User: The target is peptidase inhibitor I78: MKRYSPFLALPLLAACATTAPEGEAMPPARDMGGPCDASGVQDHLGHRASAESGATLMRLTGATTLRWVPPRTAVTMDFRPDRLTVTYDDNYVIEQISCG

The starting antibody Fv, numbered sequentially along each chain, is: VH: QVQLVESGGGVVRPGRSLRLSCAASGFTISDYNNNWVRQAPGKGLEWVAYISSSLGSKYYRDSVKGRFTISRDDSKNTLYLQMNSLRTEDTAVYYCARYTPIYRNDDLRVYVMDVWGLGTTVTVSS VL: DIVMTQSPLSLSVTPGEPASISCRSSQSLYSSFFGNLLDWYLQKPGHSPQLLIYLASNRASGVPDRFSGSGSGTEYTLKISRVEAEDVGVYYCMQDLQLPYTFGQGTKLEIK

Co-folded model of the target and the binder:
């Protein structure tokens, strides 16, 4: 991905803490995912939910995890800065795209 | 049994407004995704607008954005198309149409636009 | 927008003979969740449209088996194995892969 390095070969992962970076100043968010940014993908509202659209949105937002939310479905109230949340309607039309 | 009936068409001059209604029977309008589709005289079908059942999200073809508003009134079980600033190019028969689920398995459904109204005619002329 | 192009735009068929209508899309209509999101409609004279085929190849309820659909990606075909007088009307392909939904221009079928 252009916004951060791929994780496919991360030799520093074992040498640097690959876990949650709390407390002290921590290294840049390698291996911890970049912050998800959905501001540039709102033109994907109205597209059909699919494996292809999900992969595209993940790539464009920098998210490392994806949560699909079907209609009338409750989601956890936690916030995850690396997660893309995509809601869709009964026709699988994407209606909301957000990070969290 | 399941039925959609449009009304509210008529003859108006350019720049005027009309509100089309689409009364649903045999189902609850807000449980389904619904559309307006139009057909100019001697021409093909043209999708106009869509409203989702889940969030009420509204989508429009570019040529009507800012002039037309799709909405529904659950207490009347009715879909609406408010058409402002009408142009001669808006002359058409207007159909409302419902997406209907076809169950493929427990986890996936496909939706098809298979319930259509009879249409109502809008003529915009000077 | 996805452009849908039908051919022919008009077709005159002797009763009992086959007919074939093609539809091309400006981009693939394939969805990993559903397959090819291409539907066929018939609008008989004086009537609203009726669904014939969904997902490229599945007949809607009540549609005779002389109607069949095929194709994938950007190329689709509707076939009528033996045309009957009741088949007269205008045939439309439609994509609902993404908004705005778009139709082909229509193919008018007439009996010779």
């Amino acid at each position: 991905m252009k916004r951060y390095s791929p994780f496919l070969a991360l030799p520093l992962l074992a040498a640097c803490a690959t876990t949650a970076p709390e407390g002290e100043a921590m290294p840049p968010a390698r291996d911890m995912g970049g912050p998800c940014d959905a501001s540039g993908v709102q033109d994907h509202l109205g597209h059909r939910a699919s494996a292809e659209s999900g992969a595209t949105l993940m790539r464009l937002t920098g998210a490392t995890t994806l949560r699909w939310v079907p209609p009338r479905t409750a989601v956890t109230m936690d916030f995850r800065p690396d997660r893309l949340t995509v809601t869709y309607d009964d026709n699988y039309v994407i209606e909301q795209i957000s990070c969290g | 049994q399941v039925q959609l009936v449009e009304s509210g068409g008529g003859v108006v001059r350019p720049g005027r407004s009309l509100r089309l209604s689409c009364a649903a029977s045999g189902f609850t309008i807000s449980d389904y995704n619904n559309n307006w589709v139009r057909q100019a005289p001697g021409k093909g079908l043209e999708w106009v607008a869509y409203i989702s059942s889940s969030l009420g999200s509204k989508y429009y073809r570019d040529s009507v954005k800012g002039r037309f508003t799709i909405s529904r009134d659950d207490s009347k079980n009715t879909l609406y198309l408010q058409m402002n600033s009408l142009r001669t190019e808006d002359t058409a028969v207007y159909y409302c149409a419902r997406y209907t689920p076809i169950y493929r398995n427990d986890d996936l459904r496909v939706y098809v636009m298979d319930v259509w109204g009879l249409g109502t005619t809008v003529t915009v002329s000077s | 927008d996805i452009v849908m192009t039908q051919s022919p735009l008009s077709l005159s068929v002797t009763p009992g003979e086959p007919a074939s209508i093609s539809c091309r899309s400006s981009q693939s209509l394939y969805s990993s969740f559903f397959g090819n999101l291409l539907d066929w409609y018939l609008q008989k004279p004086g009537h609203s449209p009726q669904l014939l085929i969904y997902l490229a190849s599945n007949r809607a309820s009540g549609v005779p088996d002389r109607f069949s659909g095929s194709g994938s990606g950007t190329e689709y075909t509707l076939k009528i194995s033996r045309v009957e007088a009741e088949d007269v009307g205008v045939y439309y392909c439609m994509q609902d892969l993404q908004l705005p939904y778009t139709f082909g221009q229509g193919t008018k079928l007439e009996i010779k």

All structures and changes in binding here are predictions, not measurements.

How does VH S52R/Y99T with VL Q98H fare?

Expert: VH S52 in CDR-H2 touches target D89 and hydrogen-bonds to target E95. VH Y99 in CDR-H3 rests against target N91, and VL Q98 in CDR-L3 against target H47. The design underperforms the start by a wide margin in silico. It has no reliable pose, and no single substitution can be blamed.

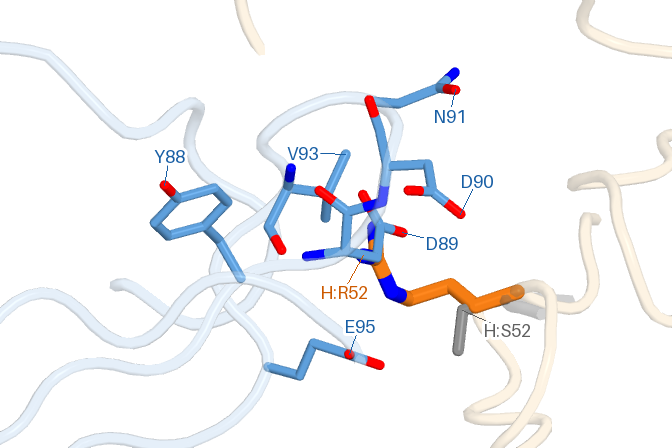
VH S52R is overlaid on the earlier pose near target D89 and E95, with the old side chain gray, the new one orange and target residues blue. Throughout, dashed lines are the polar contacts of just the one model drawn; the text follows the consensus of the predictions, so the two can differ.

User: What about VH S52N alone?

Expert: This replaces the same serine beside target D89 and E95, and it underperforms the start in silico. The pose is uncertain, but asparagine may be too long to reproduce the hydroxyl's hydrogen bond.

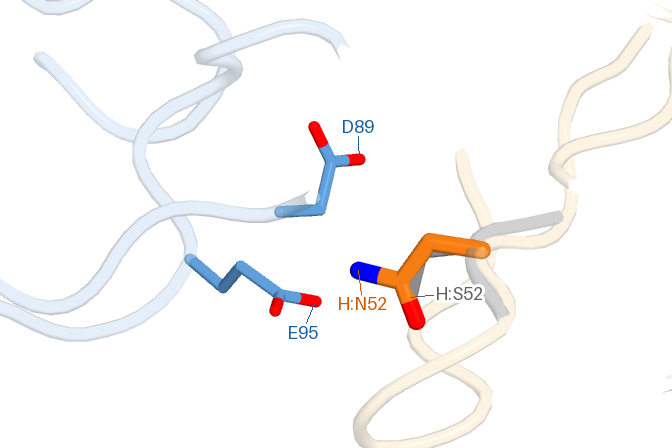
VH S52N is overlaid on the earlier pose beside target D89 and E95.

User: And VH N33R, in CDR-H1?

Expert: The asparagine lies against target N91 and hydrogen-bonds to it. In silico, the design falls far below the start. No dependable pose emerges, though arginine plausibly overfills a site suited to a short polar group.

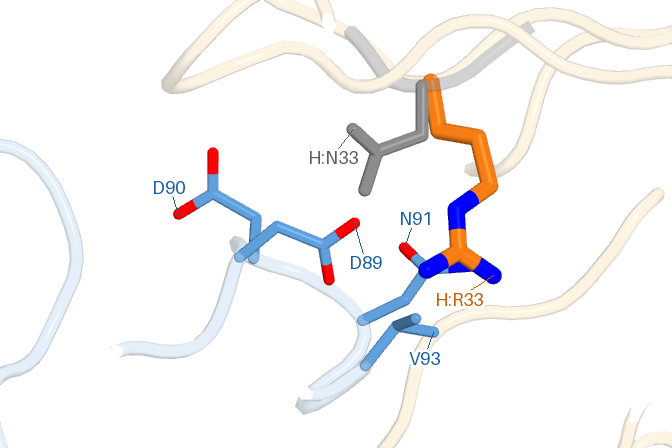
VH N33R is overlaid on the earlier pose near target D89, D90 and N91.

User: VH S52 faces acidic target residues. What does VH S52K do?

Expert: It underperforms the start in silico, and its placement is unclear. Since arginine, asparagine and lysine all appear in poorer designs, small size probably matters more here than complementary charge.

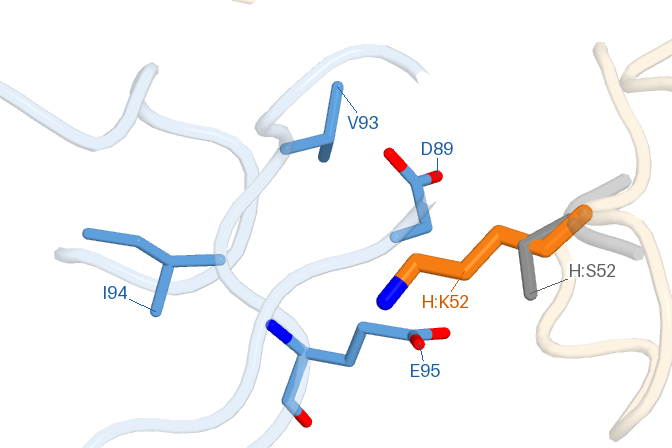
VH S52K is overlaid on the earlier pose near target D89 and E95.

User: How about VH Y50N, in CDR-H2?

Expert: The tyrosine hydrogen-bonds to target D89. Its replacement greatly underperforms the start in silico. The new contacts cannot be trusted, but asparagine likely lacks the reach for that bond.

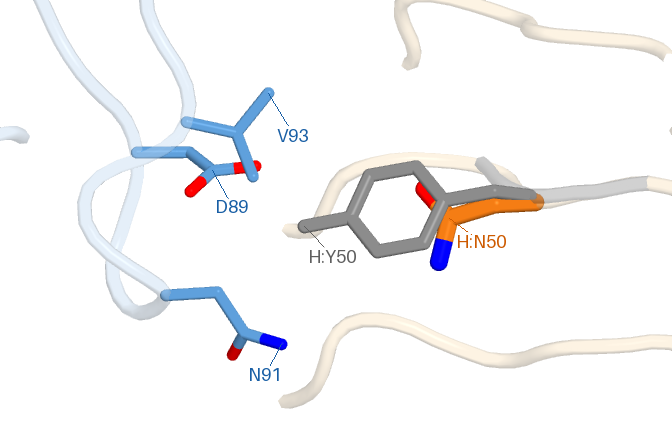
VH Y50N is overlaid on the earlier pose near target D89, N91 and V93.

User: What happens with VH Y111R, in CDR-H3?

Expert: The tyrosine sits against target D90 and N91. This design outperforms the start in silico and becomes the best design so far. Arginine keeps those contacts and adds a salt bridge to target D90 and a hydrogen bond to its backbone, while VH R109 now meets target Y92. The charge pairing probably drives the gain.

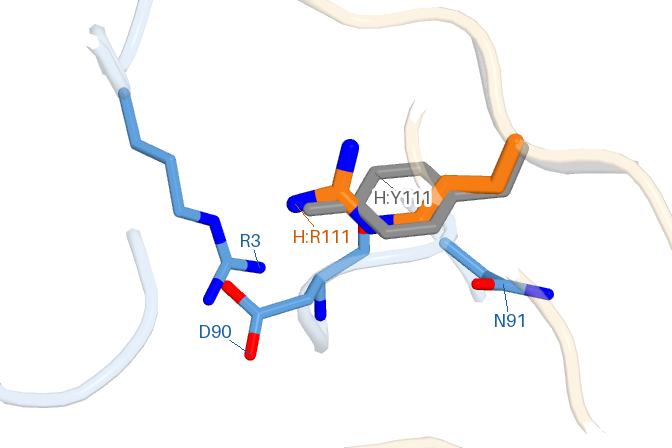
VH Y111R is shown near target R3, D90 and N91, with the old binder overlaid on the new pose.

User: Keeping that, what does VL F33V do?

Expert: This CDR-L1 phenylalanine leans on target Y92. Valine heavily underperforms the best design so far in silico. It touches target S50 instead, suggesting that a short branched side chain cannot replace the ring's packing.

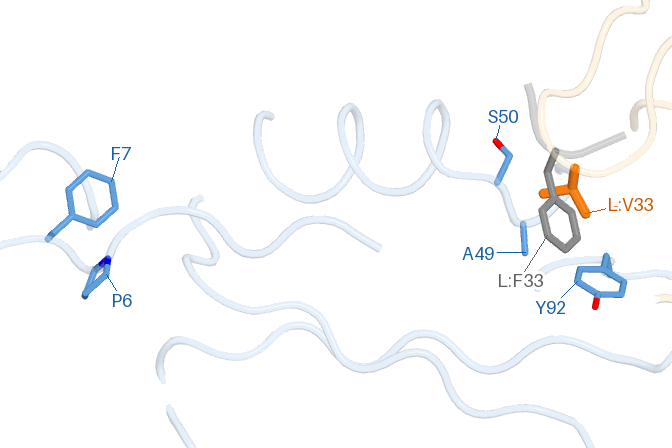
VL F33V is shown near target P6, S50 and Y92.

User: And next door, VL F34L?

Expert: That ring contacts target R48 and Y92. The design underperforms in silico. Leucine reaches the same residues, so the contacts alone do not explain the drop.

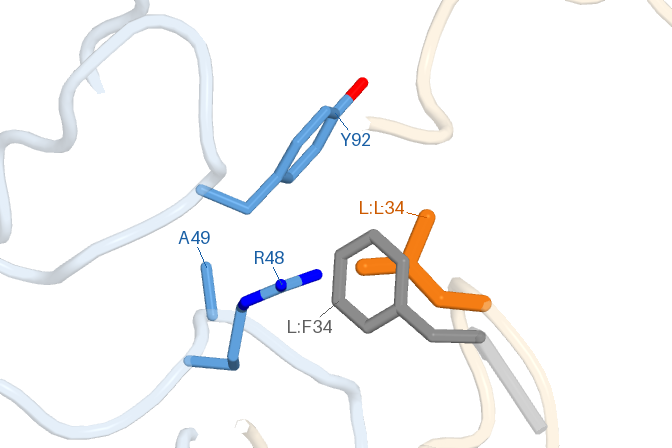
VL F34L is shown beside target R48, A49 and Y92.

User: What about VH S57V with VL Y30I/Y101K?

Expert: VH S57 in CDR-H2 hydrogen-bonds to target E95. VL Y30 in CDR-L1 only grazes target E52, as VL Y101 in CDR-L3 does target N91 and V93. In silico, the combination sharply underperforms the best design so far and yields no trustworthy pose. Valine lacks serine's hydroxyl, but either VL substitution could also be responsible.

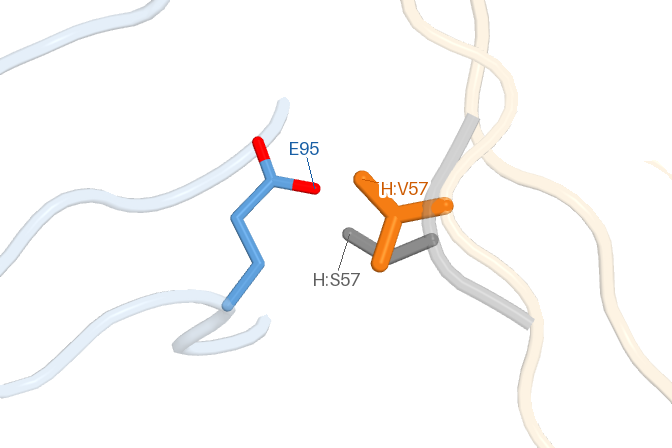
VH S57V is overlaid on the earlier pose beside target E95.

User: How does VH R111Y with VL L97Y/Q98N compare?

Expert: VH R111 holds the salt bridge to target D90. In CDR-L3, VL L97 pairs backbone to backbone with target R48, and VL Q98 touches target H47. The design outperforms the best design so far in silico, so all three substitutions carry forward.

VL Y97 keeps a backbone hydrogen bond to target R48 and also packs against it. VL N98 retains target H47 and bonds to the backbone of target R48, while VL L99 gains target V93. The restored VH Y111 merely touches target D90, and other contacts disappear: VH S53 with target D90, VH R109 with target Y92, and VL F34 with target R48. Because arginine alone beats tyrosine at VH 111, the VL pair likely supplies the gain, though neither substitution is isolated.

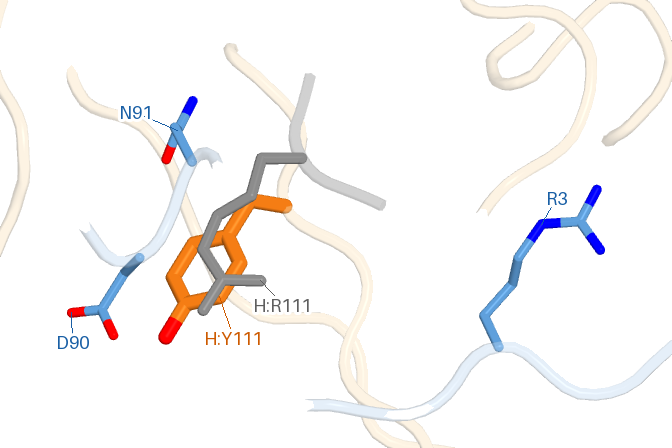
VH R111Y is shown near target R3, D90 and N91.

User: From there, what does VL S31D do?

Expert: This CDR-L1 serine just brushes target R48. Aspartate outperforms it in silico, giving a new best design so far. It settles against target R48, although VL F33 loses target Y92. A negative charge near arginine plausibly helps, even without a modelled salt bridge.

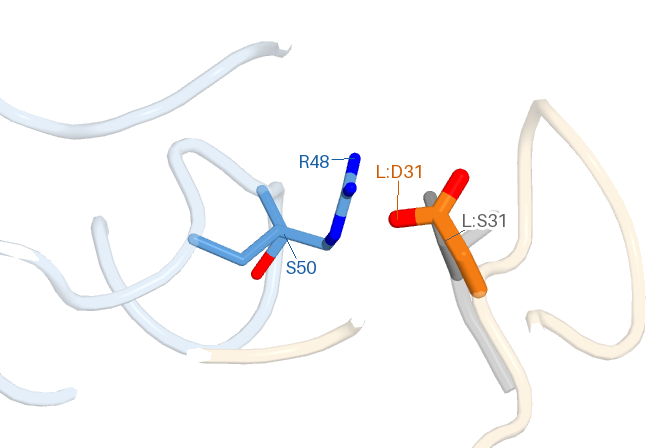
VL S31D is shown beside target R48 and S50.

User: And VL Y97R?

Expert: The tyrosine lies against target R48 and bonds to it through its own backbone. The design underperforms in silico. Arginine still touches target R48 but brings positive charges together, which probably repel. VL L37 loses target R48, and VL N98 loses target H47 and R48. New hydrogen bonds from VH S53 to target D90 and VL Y101 to target N91 apparently fail to compensate.

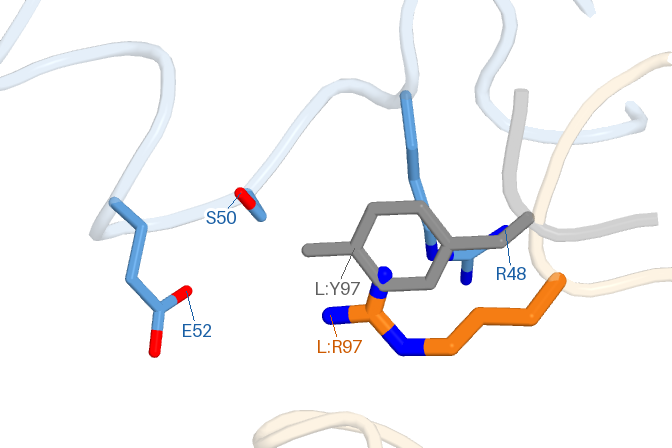
VL Y97R is shown near target R48, S50 and E52.

User: What about VH Y99N/R109G with VL D31N?

Expert: In CDR-H3, VH Y99 contacts target N91 and VH R109 now contacts target R3, while VL D31 meets target R48. This design falls far short of the best design so far in silico.

VH N99 hardly reaches target N91, VH G109 has no lasting contact, and VL N31 bonds to the backbone of target A49. VH N33 loses its bond to target N91 and VL Y97 its packing against target R48, although CDR-H2 gains contacts with target D89, D90 and N91. Lost bulk or charge may matter, but the effects cannot be separated.

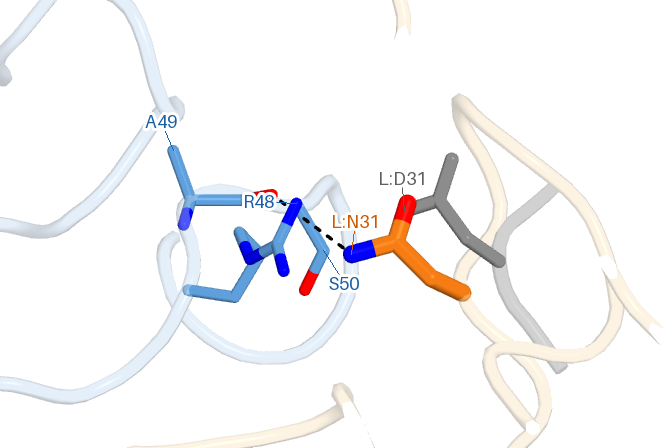
VL D31N is shown beside target R48, A49 and S50.

User: How does VH D107V fare?

Expert: This CDR-H3 aspartate touches target Y4. The design roughly ties the best design so far in silico and is not kept. Valine makes no persistent contact, suggesting that the original one contributes little.

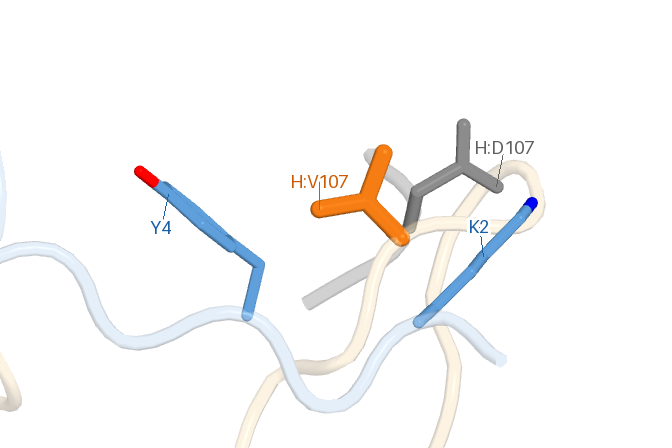
VH D107V is shown near target K2 and Y4.

User: And VH D107A, at the same spot by target Y4?

Expert: It also comes out about level in silico, so aspartate stays. Alanine likewise gives up the contact, which supports the idea of a tolerant position.

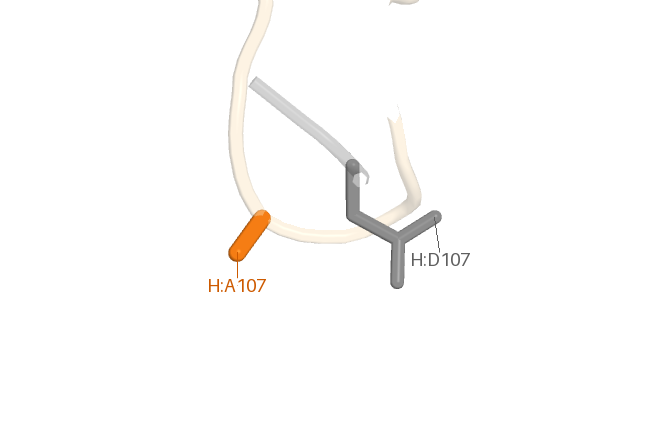
VH D107A is shown with the old binder overlaid on the new pose and no target residue close enough to draw.

User: What does VL F34L do in this background?

Expert: The ring now contacts only target Y92. Leucine again underperforms in silico. It keeps that contact, and VL F33 regains target Y92, so lost contacts are no explanation. A flat aromatic face may simply fit the target tyrosine better.

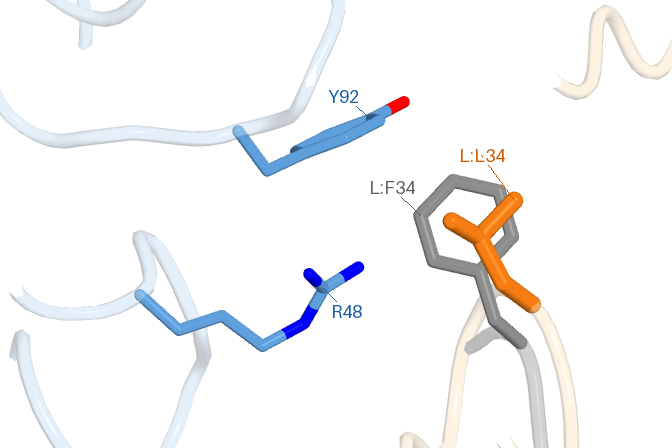
VL F34L is shown beside target R48 and Y92.

User: And VH D106Y?

Expert: This CDR-H3 aspartate has no stable contact with the target. The result is essentially unchanged in silico, and the substitution is not kept. Tyrosine does not engage the target either, which probably explains the tie.

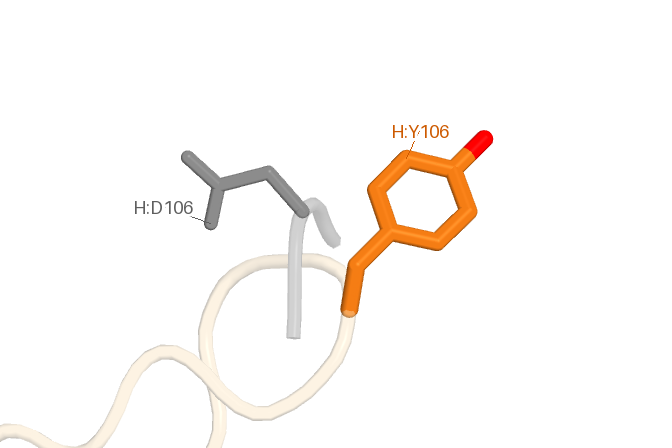
VH D106Y is shown with the old binder overlaid on the new pose and no target residue near enough to draw.

User: Which design is best overall?

Expert: It carries VL S31D/L97Y/Q98N, with VH back at its starting sequence. It far outperforms the start in silico and has a confidently predicted interface: VH: QVQLVESGGGVVRPGRSLRLSCAASGFTISDYNNNWVRQAPGKGLEWVAYISSSLGSKYYRDSVKGRFTISRDDSKNTLYLQMNSLRTEDTAVYYCARYTPIYRNDDLRVYVMDVWGLGTTVTVSS VL: DIVMTQSPLSLSVTPGEPASISCRSSQSLYDSFFGNLLDWYLQKPGHSPQLLIYLASNRASGVPDRFSGSGSGTEYTLKISRVEAEDVGVYYCMQDYNLPYTFGQGTKLEIK

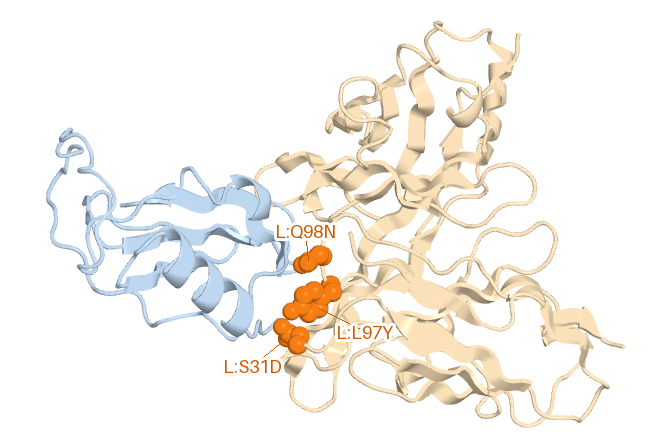
The whole final complex shows the target in pale blue and the binder in pale orange, with side chains that differ from the start as orange spheres.

User: What does this target want from a binder?

Expert: The predictions favor surrounding target R48 with acidic VL D31, aromatic VL Y97, nonpolar VL L37 and short polar VL N98, while the CDR-L3 backbone bonds to target G46 and R48. They also prefer phenylalanine at VL 33 and 34 to the smaller aliphatic residues tried.

At target D89 and E95, they favor hydroxyls: small serines at VH 52, 54 and 57, and the longer VH Y50, though only VH 50 and 52 are tested singly. Target N91 suits the compact amide of VH N33, with VH Y99 alongside. Arginine at VH 111 helps beside target D90, but is untested with the final VL. VH 106 and 107 appear tolerant.

The predictions argue against long basic side chains at VH 33 or 52, shortening VH Y50, and placing a positive charge at VL 97 beside target R48.